# Reading a minibinder's interface with a polyketide cyclase

The surface covered by the binder lay across helices of a polyketide cyclase from Bacteroidota and extended onto a neighbouring strand. It combined a hydrophobic patch and a short glycine-containing loop with several polar and acidic side chains. The binder was a helical miniprotein of 85 residues.

Target sequence: MSSLKEKIDTLNSMIQQGAVLDAFEKFYAENVTMQENEDAPTVGKANNRVNEEAFVGGIVEFRKADIKNVIVSDNLTVVEWDFDFTHKDWGVRNYTQIAIQRWNDEGLIVNEKFYYNH

Starting binder sequence: MKEKALKELKKALKKYRKNGVEASVELRKAFIEYVKALGLKKNPTTYVYKMYAETIVEEDNAEEALKEAQKRREEFLEKFIKENE

Co-folded model of the target and the binder:
């Protein structure tokens, strides 16, 4: 049985290796909501898949995805990232990101929020 | 060494053809090591992103999408090996 710590470690490792789409399919619930900063959330896995595919499809060069901190409590995980990449639509992104995941009893993410300033 | 990393990638690719998604972690790791052994300029993870970008499949049926993605990953890796041998 995978603990929440093991799940978030696996998810983070997949992101670091560029397996973002596989990680998304494996760990995210069909009713997941995902939110950037204080923007309106994107509701549902199908809608969020479009965003994930746009991210992956636009990577020109990926330079860094360092984990600075991971906090695990009950059904909540918080990850502090240091990212560096170039995206065809967004340009150079070198920034710190806080990712907050809320997990259901089935071990799937039902809510994720990202906080960052770039 | 490049030759050893290539041999391990070919071995992982053979398993991937046979086992599909269950062998994807081993395949990805072997691909990263081959890219490192080639000494290419960009971070090896860039090439993993490229592989996944080329396997984005617009198919509503999940099982068919997975089969097509696997085929595209095999083709990508076969081409990559040929271009760098």
């Amino acid at each position: 049985m995978s603990s929440l710590k093991e799940k978030i470690d696996t998810l983070n490792s997949m992101i670091q290796q560029g397996a973002v789409l596989d990680a998304f399919e494996k760990f995210y619930a069909e009713n997941v909501t995902m939110q950037e900063n204080e923007d309106a959330p994107t509701v549902g896995k199908a809608n969020n898949r479009v965003n994930e595919e746009a991210f992956v499809g636009g990577i020109v060069e990926f330079r860094k995805a360092d984990i600075k901190n991971v906090i695990v409590s009950d059904n909540l995980t918080v990850v502090e990232w240091d990212f560096d990449f170039t995206h065809k639509d967004w340009g150079v992104r070198n920034y710190t990101q806080i990712a907050i995941q809320r997990w259901n009893d089935e071990g799937l993410i039902v809510n994720e929020k990202f906080y960052y300033n770039h | 060494m490049k030759e050893k990393a290539l041999k391990e990638l070919k071995k992982a690719l053979k398993k991937y053809r046979k086992n599909g998604v269950e062998a994807s972690v081993e395949l990805r790791k072997a691909f990263i090591e081959y890219v490192k052994a080639l000494g290419l300029k960009k971070n090896p993870t860039t090439y993993v992103y490229k592989m996944y970008a080329e396997t984005i499949v617009e198919e509503d049926n999940a099982e068919e999408a997975l089969k097509e993605a696997q085929k595209r990953r095999e083709e990508f890796l076969e081409k990559f090996i040929k271009e760098n041998e």

All structures, and every gain or loss in binding, came from computation and were never checked by experiment. Each mutant was made from the best design so far, called the reference, and compared with it.

## Hydrophobic and aromatic contacts

The first mutant carried I56R, in a binder loop where the isoleucine rested against target L21 and E53. Modelled in complex with the target, it appeared to be a weaker binder than the starting design, which remained the reference. It could not be placed reliably on the target. Arginine might have paired with the acidic E53, but its long, charged side chain was probably a poor substitute for compact hydrophobic packing.

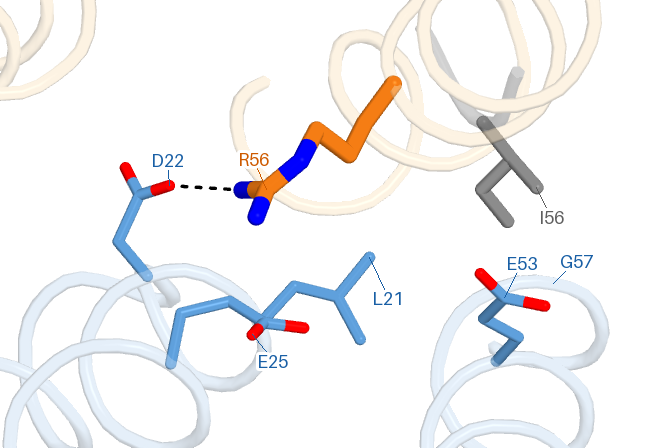
Binder change I56R near target L21, E25 and E53, with the old side chain in gray, the new one in orange and target residues in blue. Throughout, dashed lines are the polar contacts of just the one model drawn; the text follows the consensus of the predictions, so the two can differ.

Y49W altered a tyrosine of binder helix 3 that nestled among target G18, V20, F55, V56, I59 and F62. This change sharply decreased predicted affinity and was dropped. No dependable model of the complex emerged. Tryptophan is also aromatic, but its double ring was plausibly too large for a site that already surrounded the tyrosine closely.

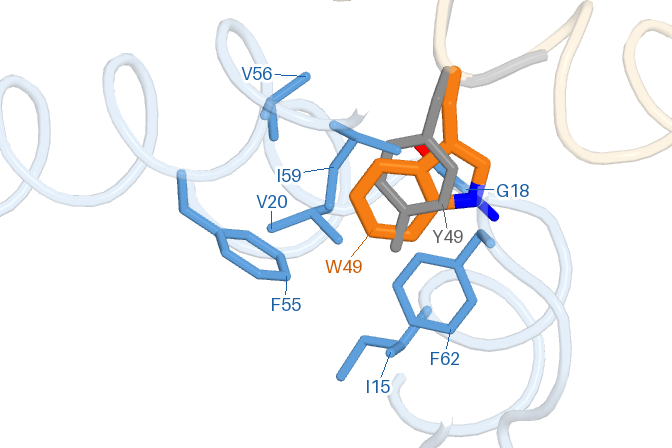
Binder change Y49W among target V20, F55, V56, I59 and F62.

The binder was next changed by K42Q/Y52N. Its loop residue K42 had lain against target E61, while Y52 in helix 3 had covered target G18, A19 and D22 and hydrogen-bonded to that aspartate. What followed was an enhancement of predicted binding, and the double mutant became the reference. Q42 only grazed target V60 and E61, and N52 formed a hydrogen bond to the backbone of target G18. These sparser contacts did not readily explain the gain, and this comparison could not assign it to either change.

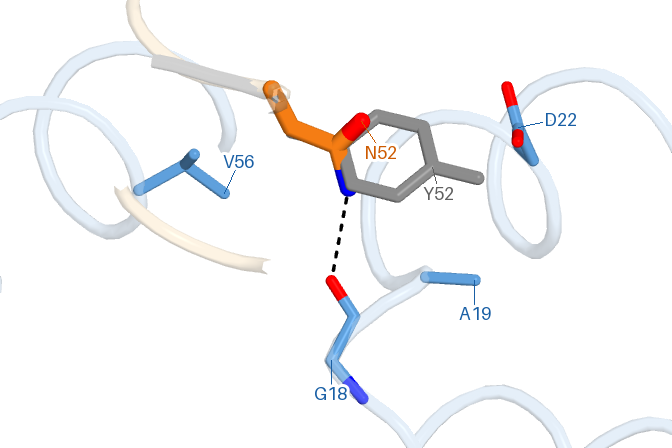
Binder change Y52N beside target G18, A19 and D22.

I32V/I56V shortened two binder isoleucines: I32 in helix 2, which had contacted target Q17, and I56, next to target L21 and E53. The pair seemed to leave computed affinity much lower, and the reference stood. The mutant's position on the target was uncertain. Valine is one carbon smaller than isoleucine, so packing may have loosened at either site or both.

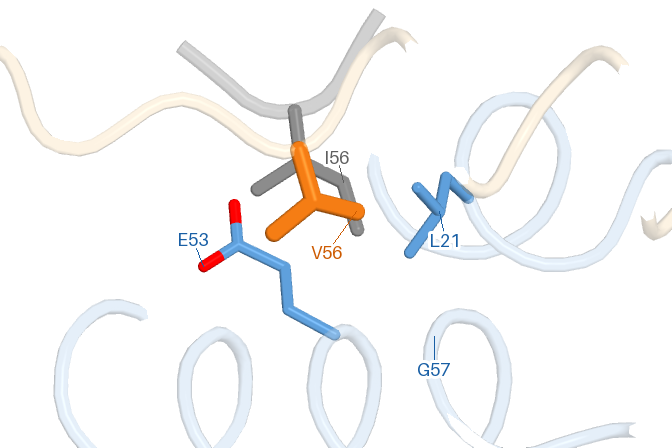
Binder change I56V with target L21, E53 and G57.

## Helix 2 and the binder's loops

E22D/R28N fell within binder helix 2. E22 had no persistent partner on the target, whereas R28 hydrogen-bonded to target Q17 and leaned on Q17 and A19. In the prediction, the pair likely favored complex formation, and both changes were carried forward.

Binder D22 still lacked a steady contact, and N28 only brushed target Q17, A19 and D22. Their neighbours became more involved: binder S24 hydrogen-bonded to target D22, while binder V25 and K29 settled against target M14 and Q17, respectively. Binder N43 lost its bond to the backbone of target R63, and binder I56 lost contact with target L21. Shorter side chains may have let helix 2 sit closer, although neither change was tested alone.

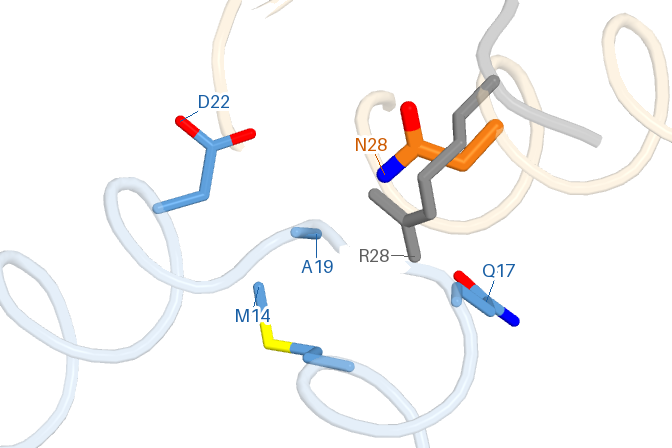
Binder change R28N facing target M14, Q17, A19 and D22.

N43Q/I56V lengthened binder N43, a loop residue in light contact with target F62 and R63, and shortened I56, which lay against target E53. The computed verdict was strongly detrimental, and neither change was kept. Q43 packed against target R63, and V56 still reached E53, so the contacts offered no clear reason for so large a loss.

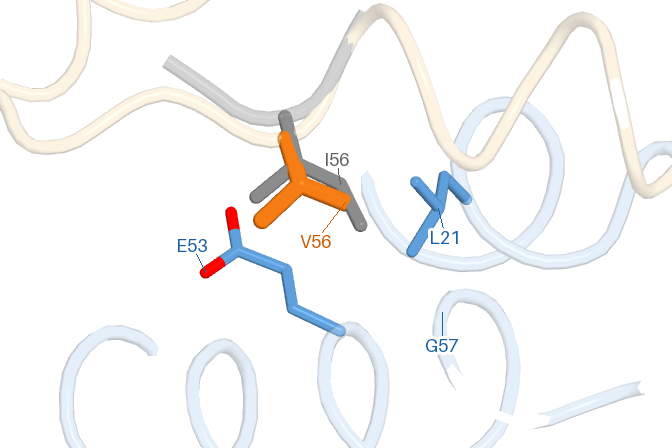
The I56V change of binder mutant N43Q/I56V, near target L21, E53 and G57.

I56V was then made alone, trimming the same binder side chain beside target E53. In the modelled complex, this mutant was seemingly a weaker binder, so isoleucine stayed. Valine kept the contact but presumably filled the space less well. Together with I56R, this suggested a need for a nonpolar side chain of sufficient reach. The milder loss here also implied that N43Q had added a cost of its own to the preceding mutant.

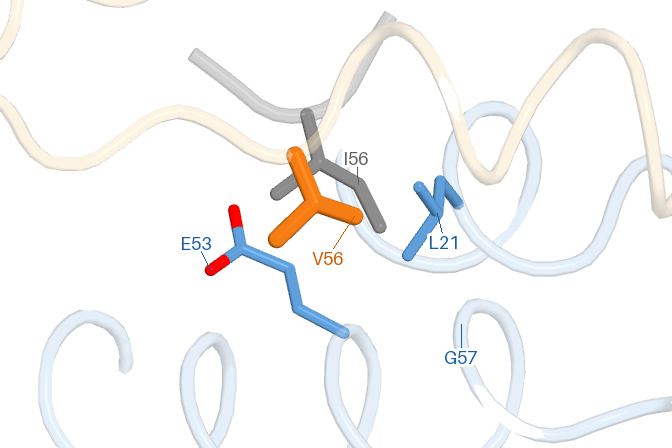
The single binder change I56V beside target L21, E53 and G57.

## The target's glycine loop and strand

N52Y returned tyrosine to binder helix 3, replacing the asparagine that hydrogen-bonded to the backbone of target G18. The change greatly increased predicted affinity, and this mutant became the reference. Y52 spread over target A19, L21 and D22 and hydrogen-bonded to the aspartate.

Elsewhere, binder D22 gained a salt bridge with target K26, and binder N28 and Q42 bonded to the backbones of target Q17 and V60, respectively. Binder I32 no longer packed against Q17. Tyrosine probably suited this site because it offers both a broad ring for packing and a hydroxyl for a carboxylate. In hindsight, K42Q/Y52N may have advanced despite losing that ring.

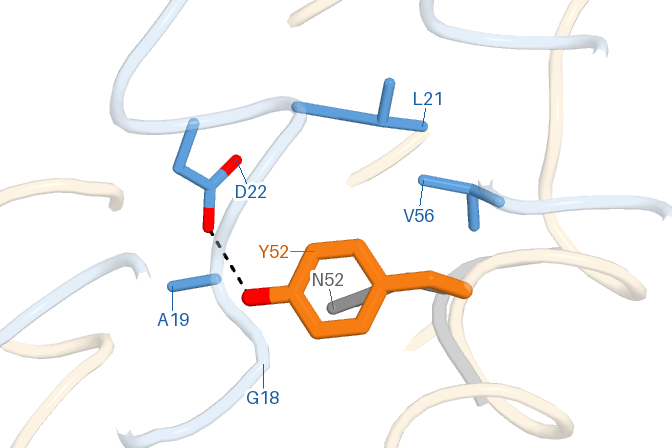
Binder change N52Y next to target G18, A19, L21 and D22.

The binder was then changed by Q42K, restoring lysine where glutamine hydrogen-bonded to target E61 and the backbone of V60. The predicted consequence was impaired binding, and Q42 was retained. K42 made only glancing contact with those residues. Binder A53 gained packing against target V56, but the salt bridge to target K26 disappeared, as did the backbone bond and packing that binder N28 and K29 had made with target Q17. A neutral amide, able to donate and accept hydrogen bonds, apparently served this strand better than a positive charge, even beside a glutamate.

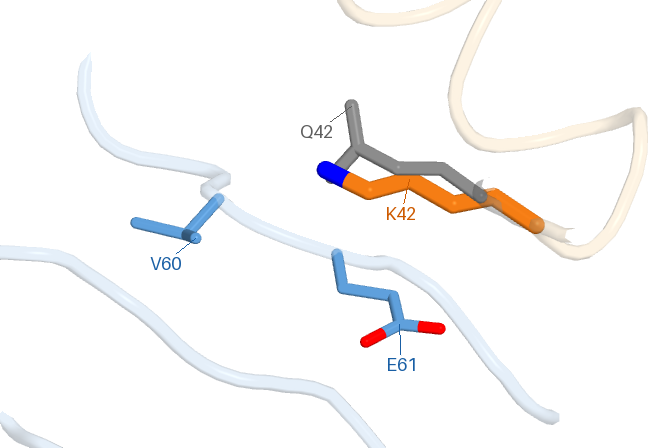
Binder change Q42K alongside target V60 and E61.

## The rim of the interface

V21I/A65M enlarged binder V21, which rested on target D22 from helix 2, and A65 in helix 4, which had no lasting target contact. It would seem that the pair left modelled affinity far lower, and it was set aside. The binder shifted, with neither new side chain steadily touching the target. The salt bridge to target K26 was lost again, along with the same N28 and K29 interactions with target Q17. Extra bulk at either position could have disturbed how the helices sat.

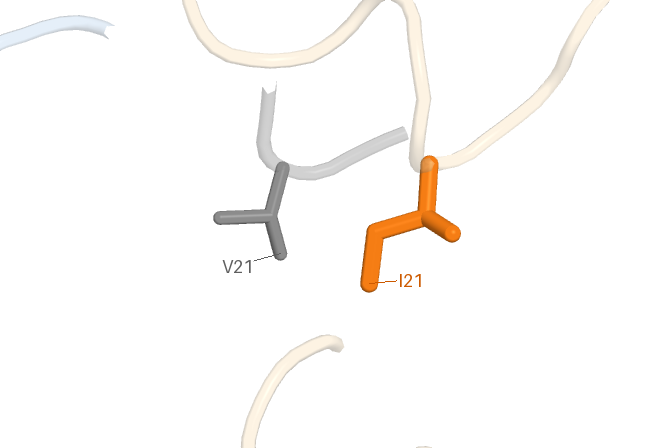
Binder change V21I, with the reference overlaid on the mutant's pose and no target residue near enough to draw.

N43E/V57E put two acidic residues into the binder's loops. The backbone of N43 had hydrogen-bonded to target E61, and V57 had skimmed target E53. By the computation, the pair likely disfavored complex formation to a large degree, and the reference was unchanged. The binder adopted a different pose, in which E43 had no stable contact and E57 lay near the like charge of target E80. Repulsion was a plausible cause, since both changes placed glutamate at positions that had faced target glutamates.

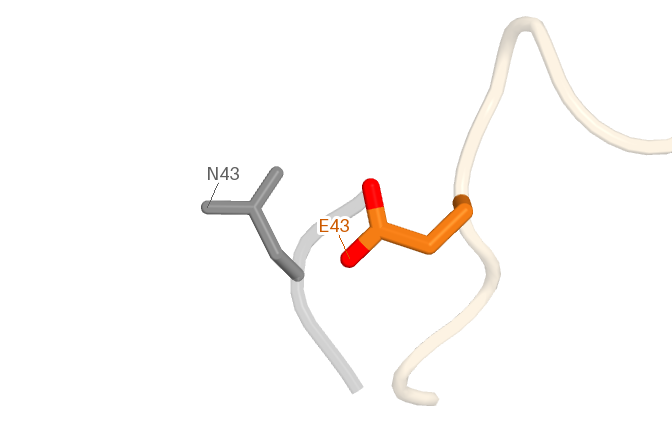
Binder change N43E, with the reference superimposed on the mutant's pose and no target residue within drawing range.

D22L/A53V replaced binder D22, the salt-bridge partner of target K26, and enlarged A53 in helix 3, which lightly touched target V56 and G57. The prediction judged this mutant highly detrimental, and it was not kept. No trustworthy bound arrangement was found. Leucine cannot form a salt bridge, and a branched valine may have crowded the target helix, but the two effects could not be separated.

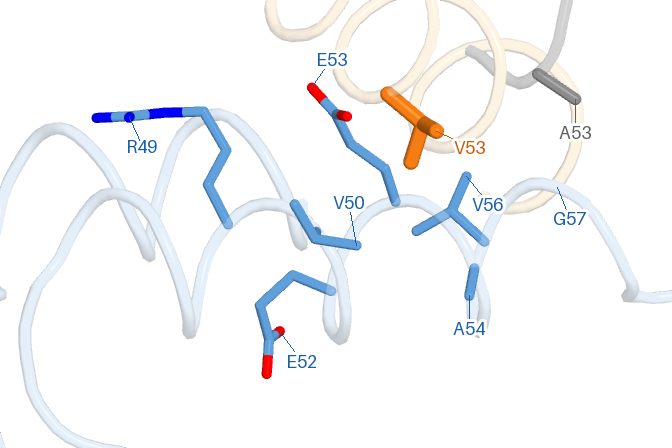
Binder change A53V, overlaid on the reference pose near target E53, V56 and G57.

## Around the target's aspartate

In Y52M/A62P, the binder gave up the tyrosine that covered target A19, L21 and D22 and bonded to the last of these. It also exchanged A62, a helix 4 residue in marginal contact with target E25 and R49. Modelled with the target, the mutant looked a much weaker binder and was discarded. Its placement remained unresolved. Methionine, like asparagine, lacks tyrosine's ring and hydroxyl, and proline can distort a helix, so either change might have contributed.

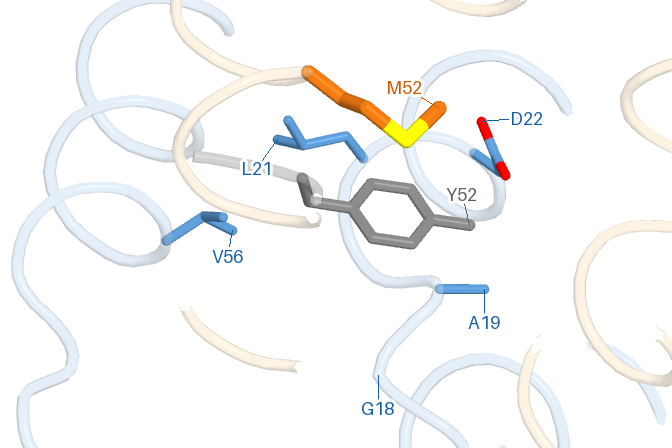
Binder change Y52M, laid onto the reference pose beside target A19, L21 and D22.

S24K replaced the small serine of binder helix 2 that hydrogen-bonded to target D22. This change markedly decreased the expected affinity, and serine stayed. The modelling gave no reliable pose. Although lysine complements aspartate in charge, it was probably too long for a spot where binder V21, Y52 and R73 also gathered around the same target residue.

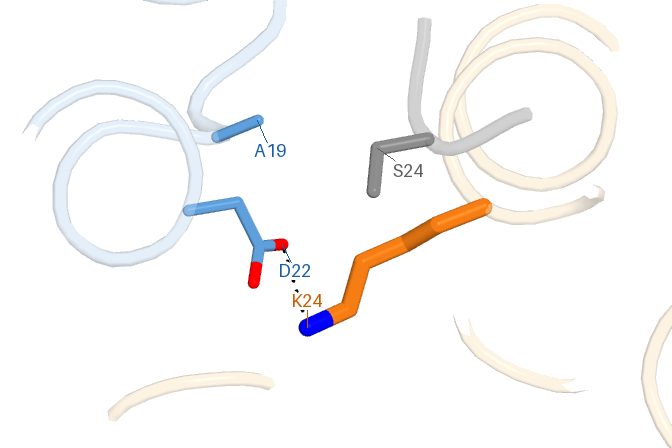
Binder change S24K near target A19 and D22.

## The strand contacts and helix 4

The binder was changed by N43Y/T45F, placing aromatic rings at N43, whose backbone bonded to target E61, and at T45 in helix 3, which lay against target F62. What followed in the prediction was severe impairment, and both changes were dropped. Y43 packed against target E61 and R63, and F45 against target Q16 and F62. However, binder Q42 lost its hydrogen bonds to target V60 and E61, and binder T46 lost its bond to E61. The added packing apparently could not make up for the polar network along the strand.

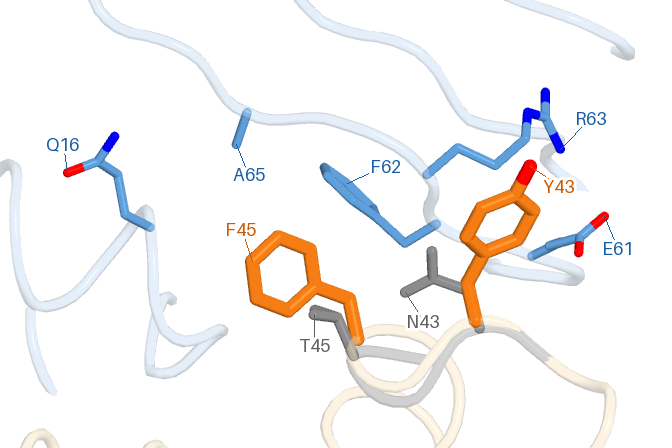
Binder changes N43Y/T45F among target Q16, E61, F62 and R63.

A65M was made alone, at the binder helix 4 alanine that had no steady contact with the target. The computed verdict was heavily detrimental, and alanine was retained. The mutant could not be positioned with confidence, and direct contacts did not explain the loss. Methionine may have disturbed the packing of the binder's own helices. This change could have accounted for the earlier V21I/A65M result, leaving the effect of V21I unknown.

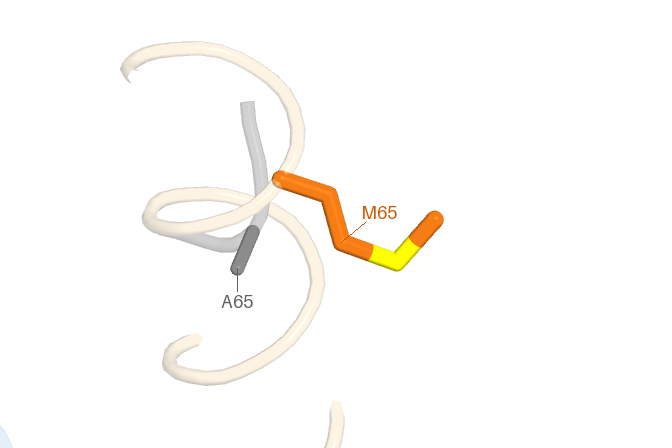
Binder change A65M, laid onto the reference pose, with no target residue close enough to show.

## The interface as a whole

The best design overall differed from the start by E22D/R28N/K42Q, with tyrosine back at position 52. It was predicted to bind far better than the starting design, and its interface was modelled with confidence.

Final binder sequence: MKEKALKELKKALKKYRKNGVDASVELNKAFIEYVKALGLKQNPTTYVYKMYAETIVEEDNAEEALKEAQKRREEFLEKFIKENE

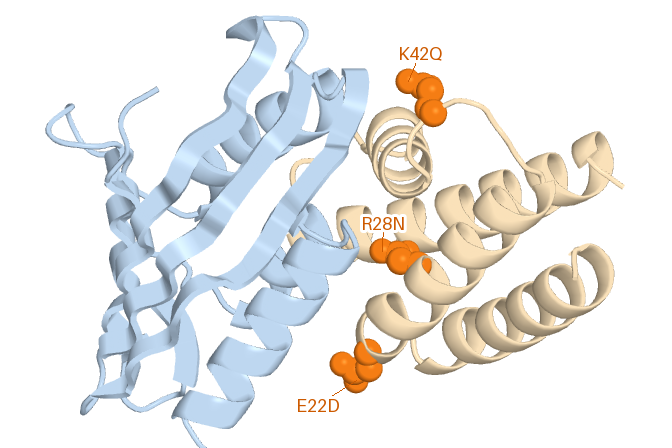
The whole final complex, with the target in pale blue, the binder in pale orange and the side chains of E22D/R28N/K42Q as orange spheres.

The predictions favored two tyrosines on binder helix 3: Y49 in the hydrophobic patch around target V20, F55 and F62, and Y52 across target A19, L21 and D22. That target aspartate also received a hydrogen bond from the small binder S24 and a salt bridge from binder R73. Beside target E53, binder position 56 did better with isoleucine than with valine or arginine.

Along the target strand from V60 to F62, the models preferred modest, neutral polar residues, namely binder Q42, N43, T45 and T46. On binder helix 2 they favored the shorter D22 and N28, introduced as a pair, which in the final model engaged target K26 and Q17.

The predictions argued against extra bulk at binder positions 24, 49 and 65, and against choosing a long, positive side chain merely because an acidic target residue lay nearby. On the less specific evidence of paired changes, they also disfavored glutamates facing the target's acidic rim and aromatic rings that displaced hydrogen bonds to the strand.